# A nanobody against the copper chaperone CopZ

The target was CopZ, a copper chaperone from Bacillales: MINKVIKVDGMSCDHCKNTIESALAKINGVRTAEVDLDKNEVRVDYNDELVSTKDLYDTIEDQGYDVKE

The starting binder was a nanobody: QVQLVESGGGSVQAGGSLRLSCAASGSTSSIKIMGWFRQAPGKEREGVAALRLRRGRTYYANSVKGRFTVSLDNAKNTVYLQMNSLKPEDTALYYCAALLRNVPNPFDPEKYDYWGQGTQVTVSA

Predicted starting complex, target first:
Amino acid sequence: MINKVIKVDGMSCDHCKNTIESALAKINGVRTAEVDLDKNEVRVDYNDELVSTKDLYDTIEDQGYDVKE
Amino acid sequence: QVQLVESGGGSVQAGGSLRLSCAASGSTSSIKIMGWFRQAPGKEREGVAALRLRRGRTYYANSVKGRFTVSLDNAKNTVYLQMNSLKPEDTALYYCAALLRNVPNPFDPEKYDYWGQGTQVTVSA
Repeated sequence: MINKVIKVDGMSCDHCKNTIESALAKINGVRTAEVDLDKNEVRVDYNDELVSTKDLYDTIEDQGYDVKE
Repeated sequence: QVQLVESGGGSVQAGGSLRLSCAASGSTSSIKIMGWFRQAPGKEREGVAALRLRRGRTYYANSVKGRFTVSLDNAKNTVYLQMNSLKPEDTALYYCAALLRNVPNPFDPEKYDYWGQGTQVTVSA
């Protein structure tokens, strides 16, 4: 399991938080996903044999937010 | 402040190939998504393919998956649509469009900020 912190612009409300957390949690191999609105960060615990960082980034950007990695 | 110019349209027989180009100029560093749309006579404009520029994620309409490929040449600020195995149903006016922000659905034409004038593709049986 890998812990990664992803910087993301455009997350301004609880709806943004729920949308991103739900989308990431649906990925097979993601254990936890937690948005920190104050830090503009998404914390993800995942199995890197099942999920790539590109998969995480694409999932967040598919929701309409900018990944700054 | 962004201009889009499509080229590469033409007539081809079914089974043939065409490559469309969309040259972007102006404030191109602000573009986040490039989309290809098409409109046949009497029909609504529909999304065909799209590309998120930063990470290269691509999207395709189900009707073109496996036949069309969208790609980017960063050096020329040009997006291409390679169209293989063309069918008469692909006959349409093809438009390039640019979005200056990320959106969840890159096939929603109402979200796009800039449009080209279109290039005609005609596929005969």

The site comprised a helical stretch of the target (Lys54, Tyr57, Asp58, Glu61, Asp62 and Gln63) and the loop from Gly64 to Glu69. The nanobody met this largely acidic surface with Lys32 from CDR1, with Arg52, Arg54, Arg55, Arg57 and Tyr59 from CDR2, and with Asn102 and Pro104 from CDR3. Numbering runs sequentially along each chain and follows no antibody scheme.

Every structure, and every verdict on a swap, was computed rather than measured. Each design was made from the best design so far and compared with it.

## Asn102→Lys

Asn102→Lys was predicted to weaken binding. The nanobody's asparagine had rested against the target's Gly64 and hydrogen-bonded to Asp66. Lysine might seem a natural partner for an aspartate, but the variant could not be placed reliably, perhaps because the longer side chain did not fit.

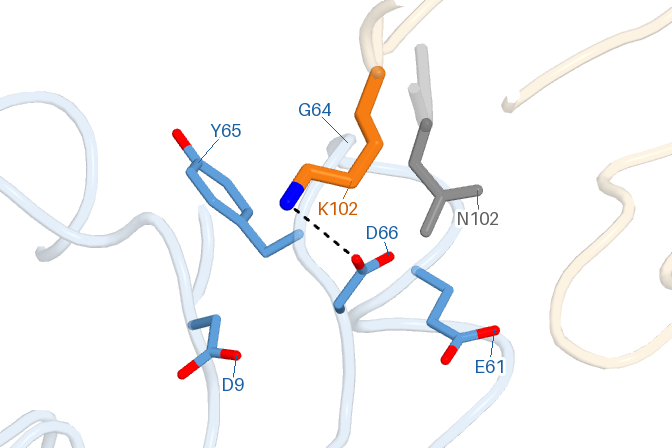
Asn102→Lys near the target's Glu61, Gly64 and Asp66, with the old side chain gray, the new one orange and target residues blue. Only one of the repeated predictions is pictured each time, with dashes for its possible hydrogen bonds; the text counts only contacts that most of the models share.

## Arg52→Asn

Arg52→Asn was inferior by the score. In CDR2, the arginine had lain against the target's Glu61, hydrogen-bonded to its backbone and formed a salt bridge with Asp62. Asparagine has neither the reach nor the charge, which may explain why no dependable complex emerged.

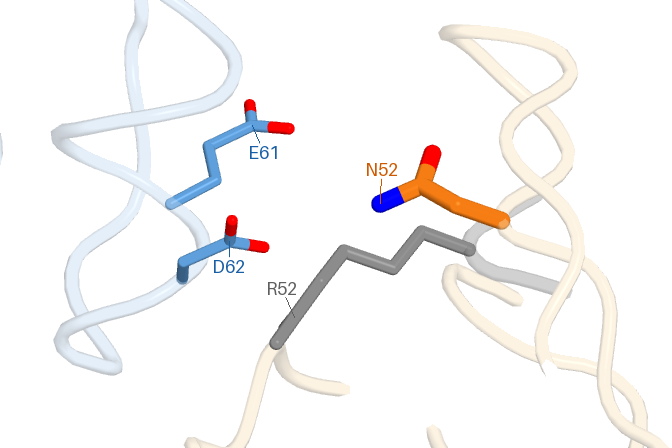
Arg52→Asn beside the target's Glu61 and Asp62.

## Lys32→Asn + Val103→Thr

With Lys32→Asn + Val103→Thr, the modelled interaction got much stronger. Lys32 had formed a salt bridge with the target's Asp66, which Asn32 only grazed. Val103 had brushed the target's Asp62 and Gly64, and Thr103 brushed just Gly64.

The gains appeared at the nanobody's Asn102, which traded its hydrogen bond to Asp66 for bonds to the backbone of Glu61 and Tyr65. Meanwhile, Arg55 lost a hydrogen bond to the target's Glu69 backbone, and Arg57 no longer lay against Asp62. Better seating of CDR3 may have outweighed the losses, although neither swap could be credited separately. Both were carried forward.

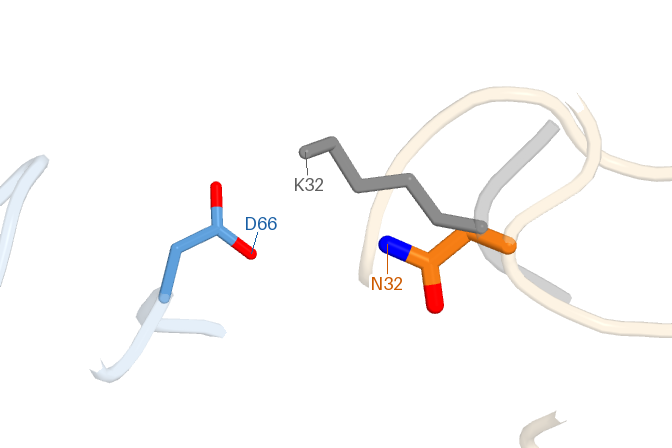
Lys32→Asn beside the target's Asp66.

## Asn102→Phe + Thr103→Asn

Asn102→Phe + Thr103→Asn was expected to hurt binding. The phenyl ring lay across the target's Glu61, Gly64, Tyr65 and Asp66 but gave up the asparagine's hydrogen bonds, while Asn103 made no lasting contact. In CDR2, Arg52 exchanged its salt bridge with Asp62 for one with Glu61 and lost its bond to the target backbone. Arg54 released Glu69 and came against the target's like-charged Lys68. Broader contact apparently did not repay the disturbed polar pairing.

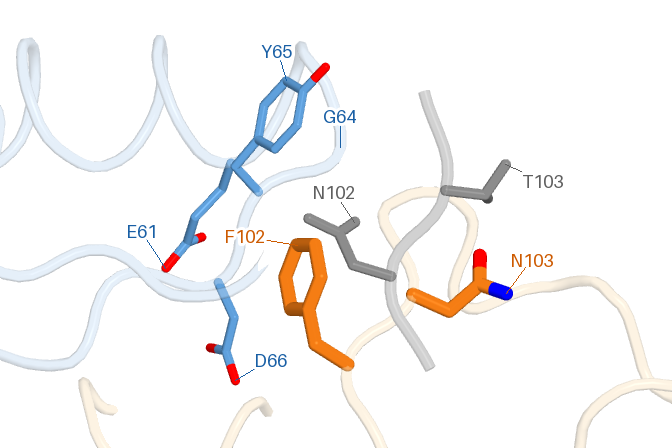
Asn102→Phe + Thr103→Asn by the target's Glu61, Gly64, Tyr65 and Asp66.

## Thr103→Ser + Pro104→Leu

Thr103→Ser + Pro104→Leu was predicted to diminish binding sharply, and the model settled on no clear arrangement. Thr103 had only skimmed the target's Gly64, whereas Pro104 had sat against Gln63 and Gly64. Proline restricts the backbone, so its removal may have loosened CDR3, though the serine could also have contributed.

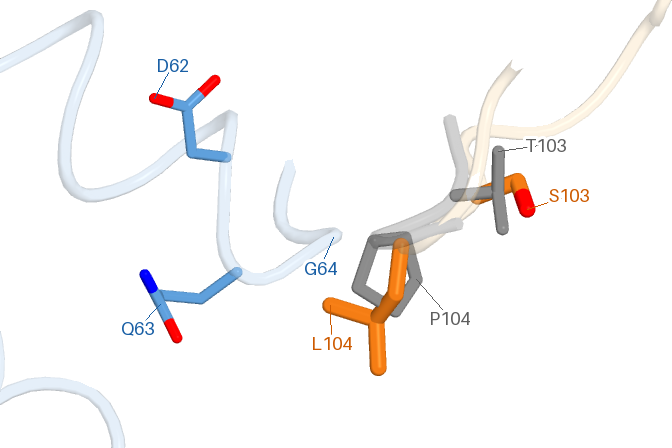
Thr103→Ser + Pro104→Leu near the target's Asp62, Gln63 and Gly64.

## Pro104→Thr

The modelled interaction got weaker with Pro104→Thr. Threonine kept the contact with the target's Gln63 but not with Gly64. The effect reached CDR2, where Arg52 lost its salt bridge to Asp62 and Tyr59 stopped leaning on that residue. The rigid proline probably helped position the wider binding face.

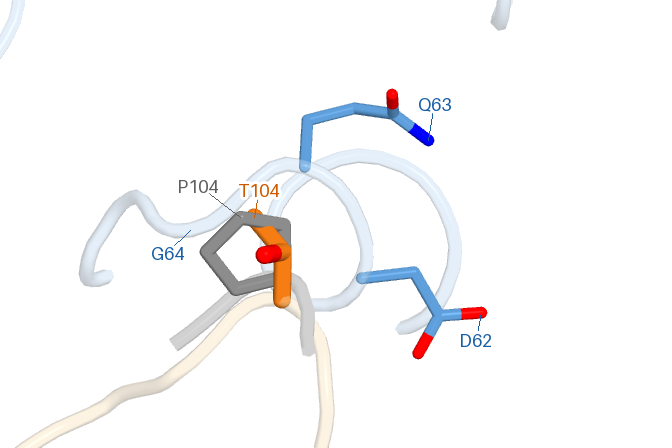
Pro104→Thr near the target's Asp62, Gln63 and Gly64.

## Arg54→Asn + Tyr59→Phe

Arg54→Asn + Tyr59→Phe scored as inferior. The nanobody's Arg54 had hydrogen-bonded to the backbone of the target's Val67 and Glu69, while the shorter asparagine bonded to Glu61 instead. Tyr59 had both touched and hydrogen-bonded to the target's Asp62, which Phe59 scarcely reached.

Elsewhere, Asn32 gained a hydrogen bond to Asp66 and Arg52 a salt bridge with Glu61, but Pro104 left Gln63. This design alone could not apportion the cost between the swaps.

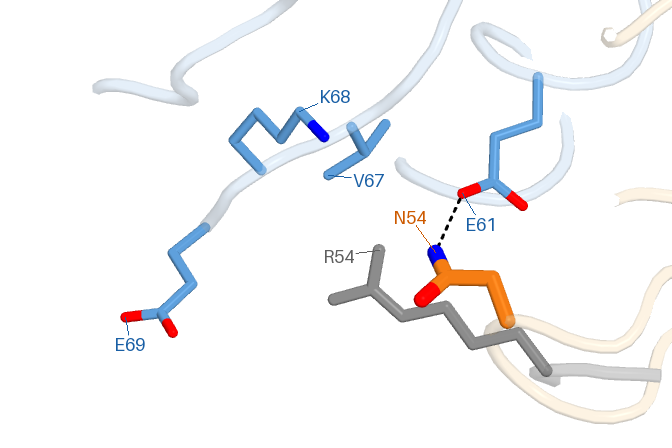
Arg54→Asn with the target's Glu61, Val67, Lys68 and Glu69.

## Asn102→Arg

Asn102→Arg was predicted to weaken binding greatly and yielded no trustworthy placement. The asparagine had fitted against the target's Gly64 while bonding to the backbone of Glu61 and Tyr65. Lysine, phenylalanine and arginine are all larger, and their results together suggested that this position needed a compact polar group.

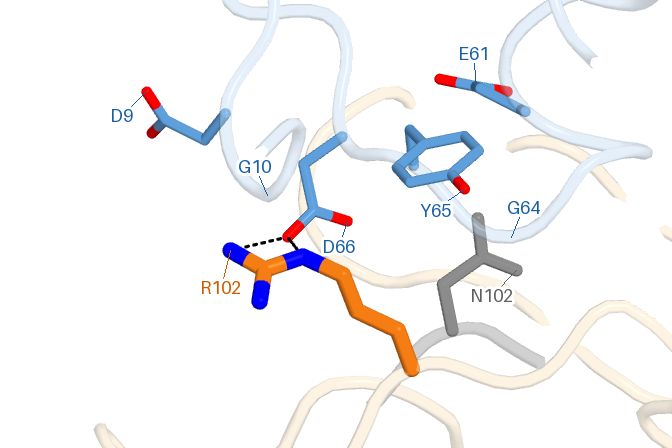
Asn102→Arg near the target's Glu61, Gly64, Tyr65 and Asp66.

## Arg57→Gln

Arg57→Gln was expected to hurt binding badly. The nanobody's arginine had run alongside the target's Asp58 and formed a salt bridge with Asp62. Glutamine can hydrogen-bond but is shorter and neutral. The variant's position on the target was uncertain, consistent with a need for positive charge over this acidic helix.

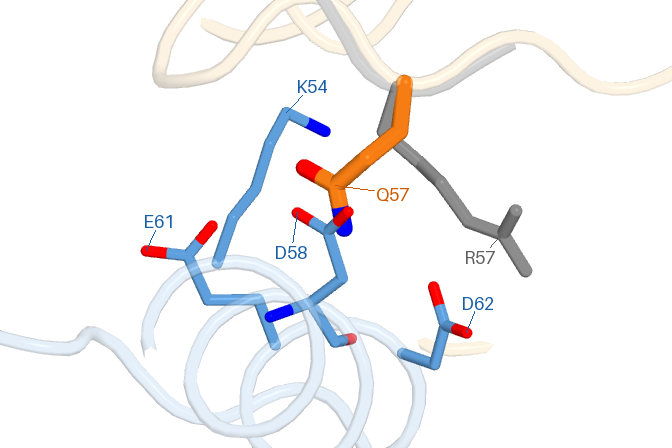
Arg57→Gln, laid onto the earlier design's pose, near the target's Asp58, Glu61 and Asp62.

## Arg52→His + Arg54→Tyr

By the score, Arg52→His + Arg54→Tyr was far inferior, and no convincing complex formed. The swaps removed both Arg52, which had engaged the target's Glu61 and Asp62, and Arg54, which had held the backbone of Val67 and Glu69. Rings are poor mimics of a long, flexible cation, and either change might have been responsible.

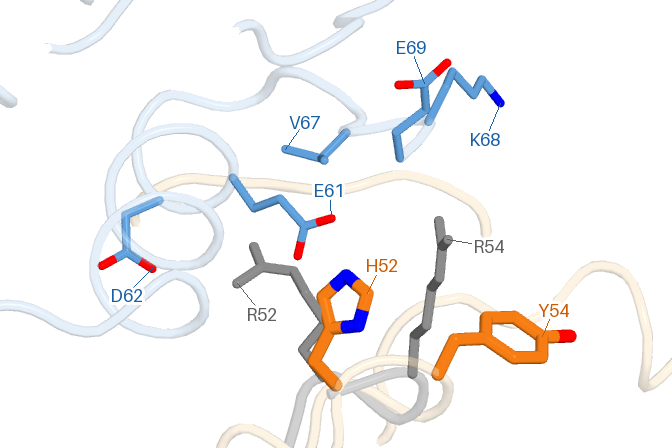
Arg52→His + Arg54→Tyr with the target's Glu61, Asp62, Val67 and Glu69.

## Tyr59→Arg + Thr103→Asn

The modelled interaction became much weaker with Tyr59→Arg + Thr103→Asn. Tyr59 had offered a ring and a hydroxyl to the target's Asp62, and Thr103 had lightly touched Gly64. The variant had no well-defined binding mode to explain the result. One possibility was crowding of like charges, since the nanobody's Arg52 and Arg57 already paired with Asp62.

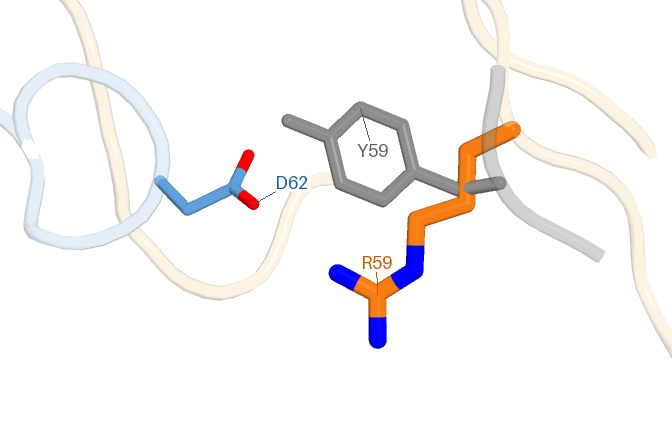
Tyr59→Arg beside the target's Asp62.

## Arg52→Tyr

Arg52→Tyr was predicted to diminish binding severely, leaving the nanobody's placement unresolved. Tyrosine is large and can donate a hydrogen bond, but it could not replace the arginine's salt bridge with the target's Asp62. Bulk was apparently no substitute for charge.

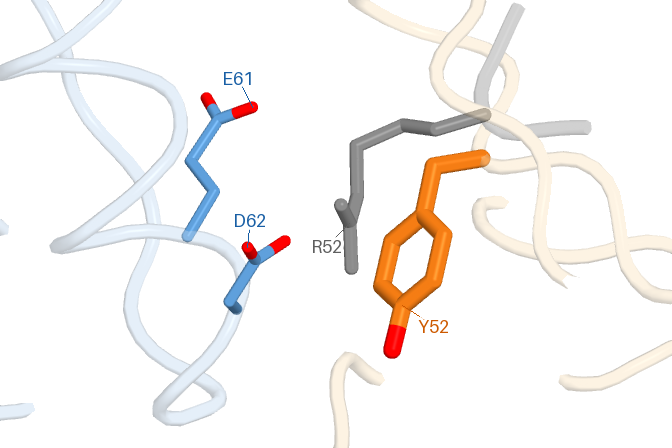
Arg52→Tyr beside the target's Glu61 and Asp62.

## Arg55→Trp

Arg55→Trp made the modelled interaction far weaker. Arg55 had lain against the target's Tyr57 and Val67 and formed a salt bridge with Glu61, while its backbone bonded to the target's Lys54. Tryptophan might suit the nonpolar neighbours, but it is broad and uncharged, which may be why no reliable fit was found.

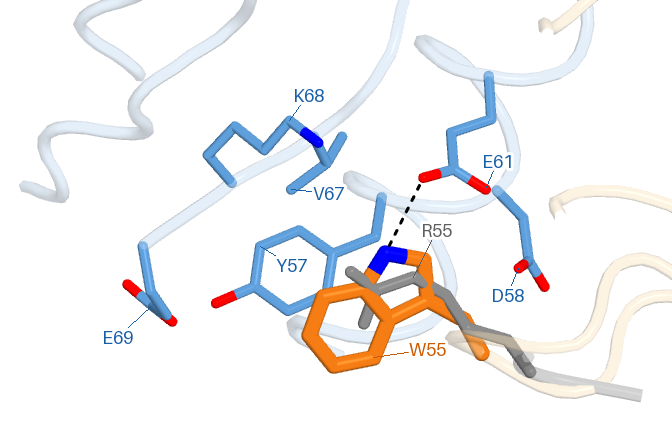
Arg55→Trp among the target's Tyr57, Glu61 and Val67.

## Arg54→Thr

Arg54→Thr was expected to hurt binding greatly and gave no credible docked structure. Threonine was probably too short to reach the backbone of the target's Val67 and Glu69. This single swap indicated that the nanobody's Arg54 mattered even without a salt bridge, since backbone carbonyls also make good partners for arginine.

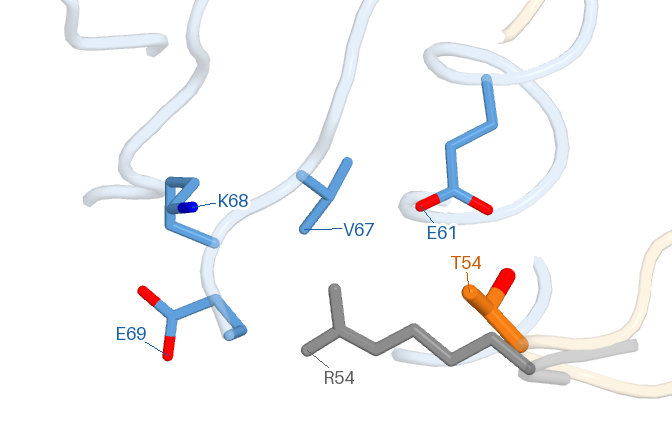
Arg54→Thr, laid onto the earlier design's pose, near the target's Val67, Lys68 and Glu69.

## Arg52→His

On its own, Arg52→His was far inferior by the score, again without a dependable complex. It therefore did not need the accompanying Arg54→Tyr to do damage. Histidine is shorter than arginine and mostly uncharged at neutral pH. Like asparagine and tyrosine, it seemed unable to take over the hold on the target's Glu61 and Asp62.

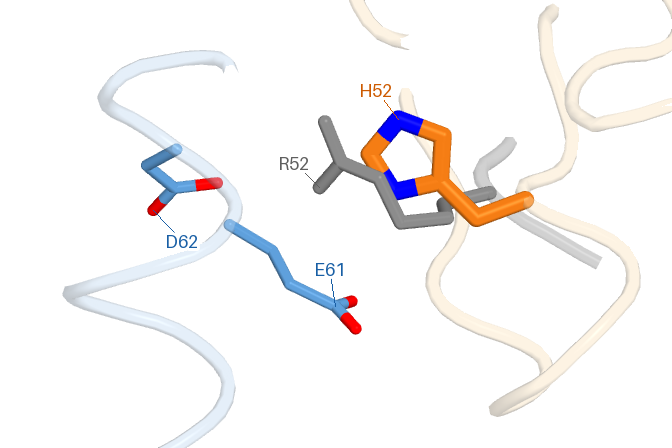
Arg52→His beside the target's Glu61 and Asp62.

## Tyr59→Phe

Tyr59→Phe alone was predicted to boost binding substantially. The ring stayed against the target's Asp62, though the hydrogen bond disappeared with the hydroxyl. The nanobody's Arg52 moved its hydrogen bond from the backbone of Glu61 to that of Asp58 and gained a salt bridge with Glu61.

Removing the hydroxyl may have let the charged groups settle more favorably. The result also implicated Arg54→Asn in the earlier setback that included Phe59. The swap was carried forward.

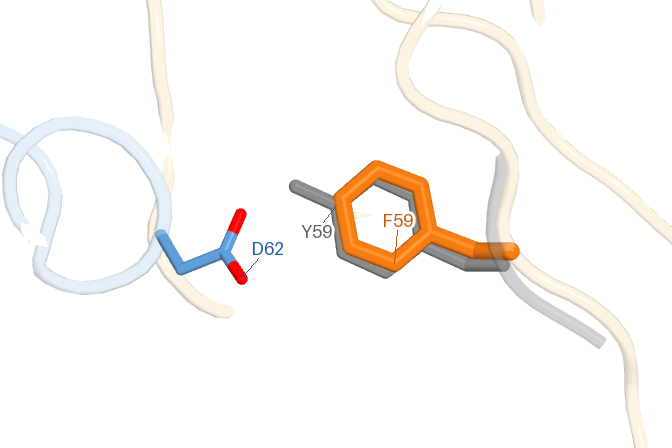
Tyr59→Phe beside the target's Asp62.

## Arg55→Gly + Gly56→Arg

Arg55→Gly + Gly56→Arg was predicted to weaken binding markedly. Gly55 kept the backbone hydrogen bond to the target's Lys54 but lost the arginine's contacts with Tyr57, Glu61 and Val67. Gly56 had just grazed Lys54, and Arg56 found no stable partner.

The nanobody's Arg54 took up contacts with Glu61 and Val67 but let go of Glu69, and Arg52 lost its bond to the Asp58 backbone. Net charge was unchanged, so its placement, or the flexibility of Gly56, seemed to matter.

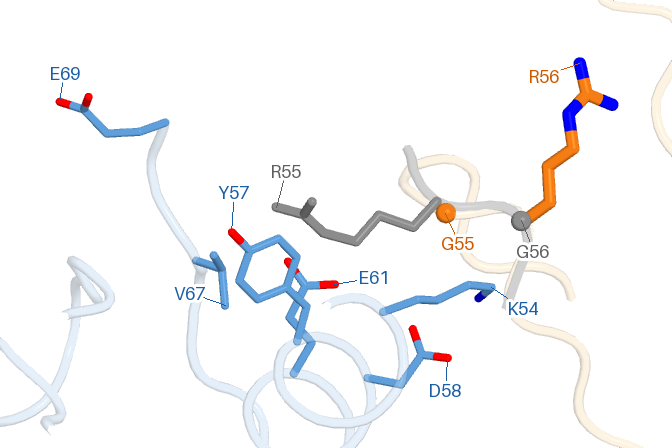
Arg55→Gly + Gly56→Arg near the target's Lys54, Tyr57, Glu61 and Val67.

## The best design and what CopZ favors

The best design overall carried Lys32→Asn + Tyr59→Phe + Val103→Thr. It was far superior to the start by the score, and its interface was predicted with confidence.

Its sequence was: QVQLVESGGGSVQAGGSLRLSCAASGSTSSINIMGWFRQAPGKEREGVAALRLRRGRTFYANSVKGRFTVSLDNAKNTVYLQMNSLKPEDTALYYCAALLRNTPNPFDPEKYDYWGQGTQVTVSA

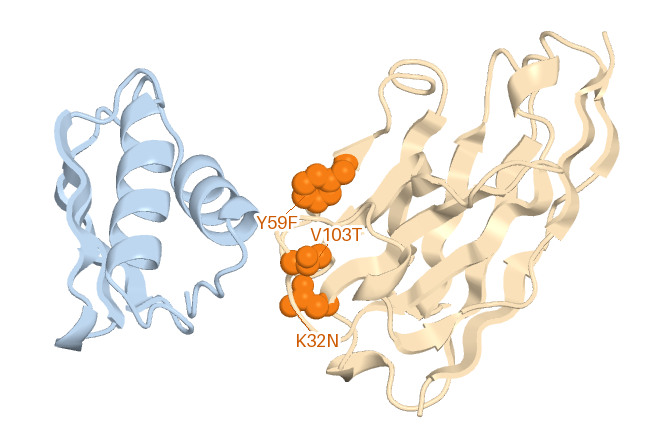
The final complex, with the target pale blue, the binder pale orange and side chains that differ from the start as orange spheres.

The predictions favored long, positively charged side chains at specific places in CDR2. Arg52 paired with the target's Asp58, Glu61 and Asp62, and Arg57 lay along Asp58 while pairing with Asp62. Arg55 combined a salt bridge to Glu61 with nonpolar contact at Tyr57 and Val67, while Arg54 held the target backbone from Val67 to Glu69. Beside them, position 59 did best with a plain aromatic ring against Asp62.

In CDR3, the predictions favored a compact Asn102, bonded to the backbone of the target's Glu61 and Tyr65, and a rigid Pro104 against Gln63 and Gly64. Asn32 and Thr103 were supported as a pair, despite making little direct contact.

The changes to avoid, by these predictions, were replacing the contacting CDR2 arginines with neutral residues, enlarging position 102 and removing the proline. Despite the site's acidity, no design that introduced a lysine or arginine was expected to help.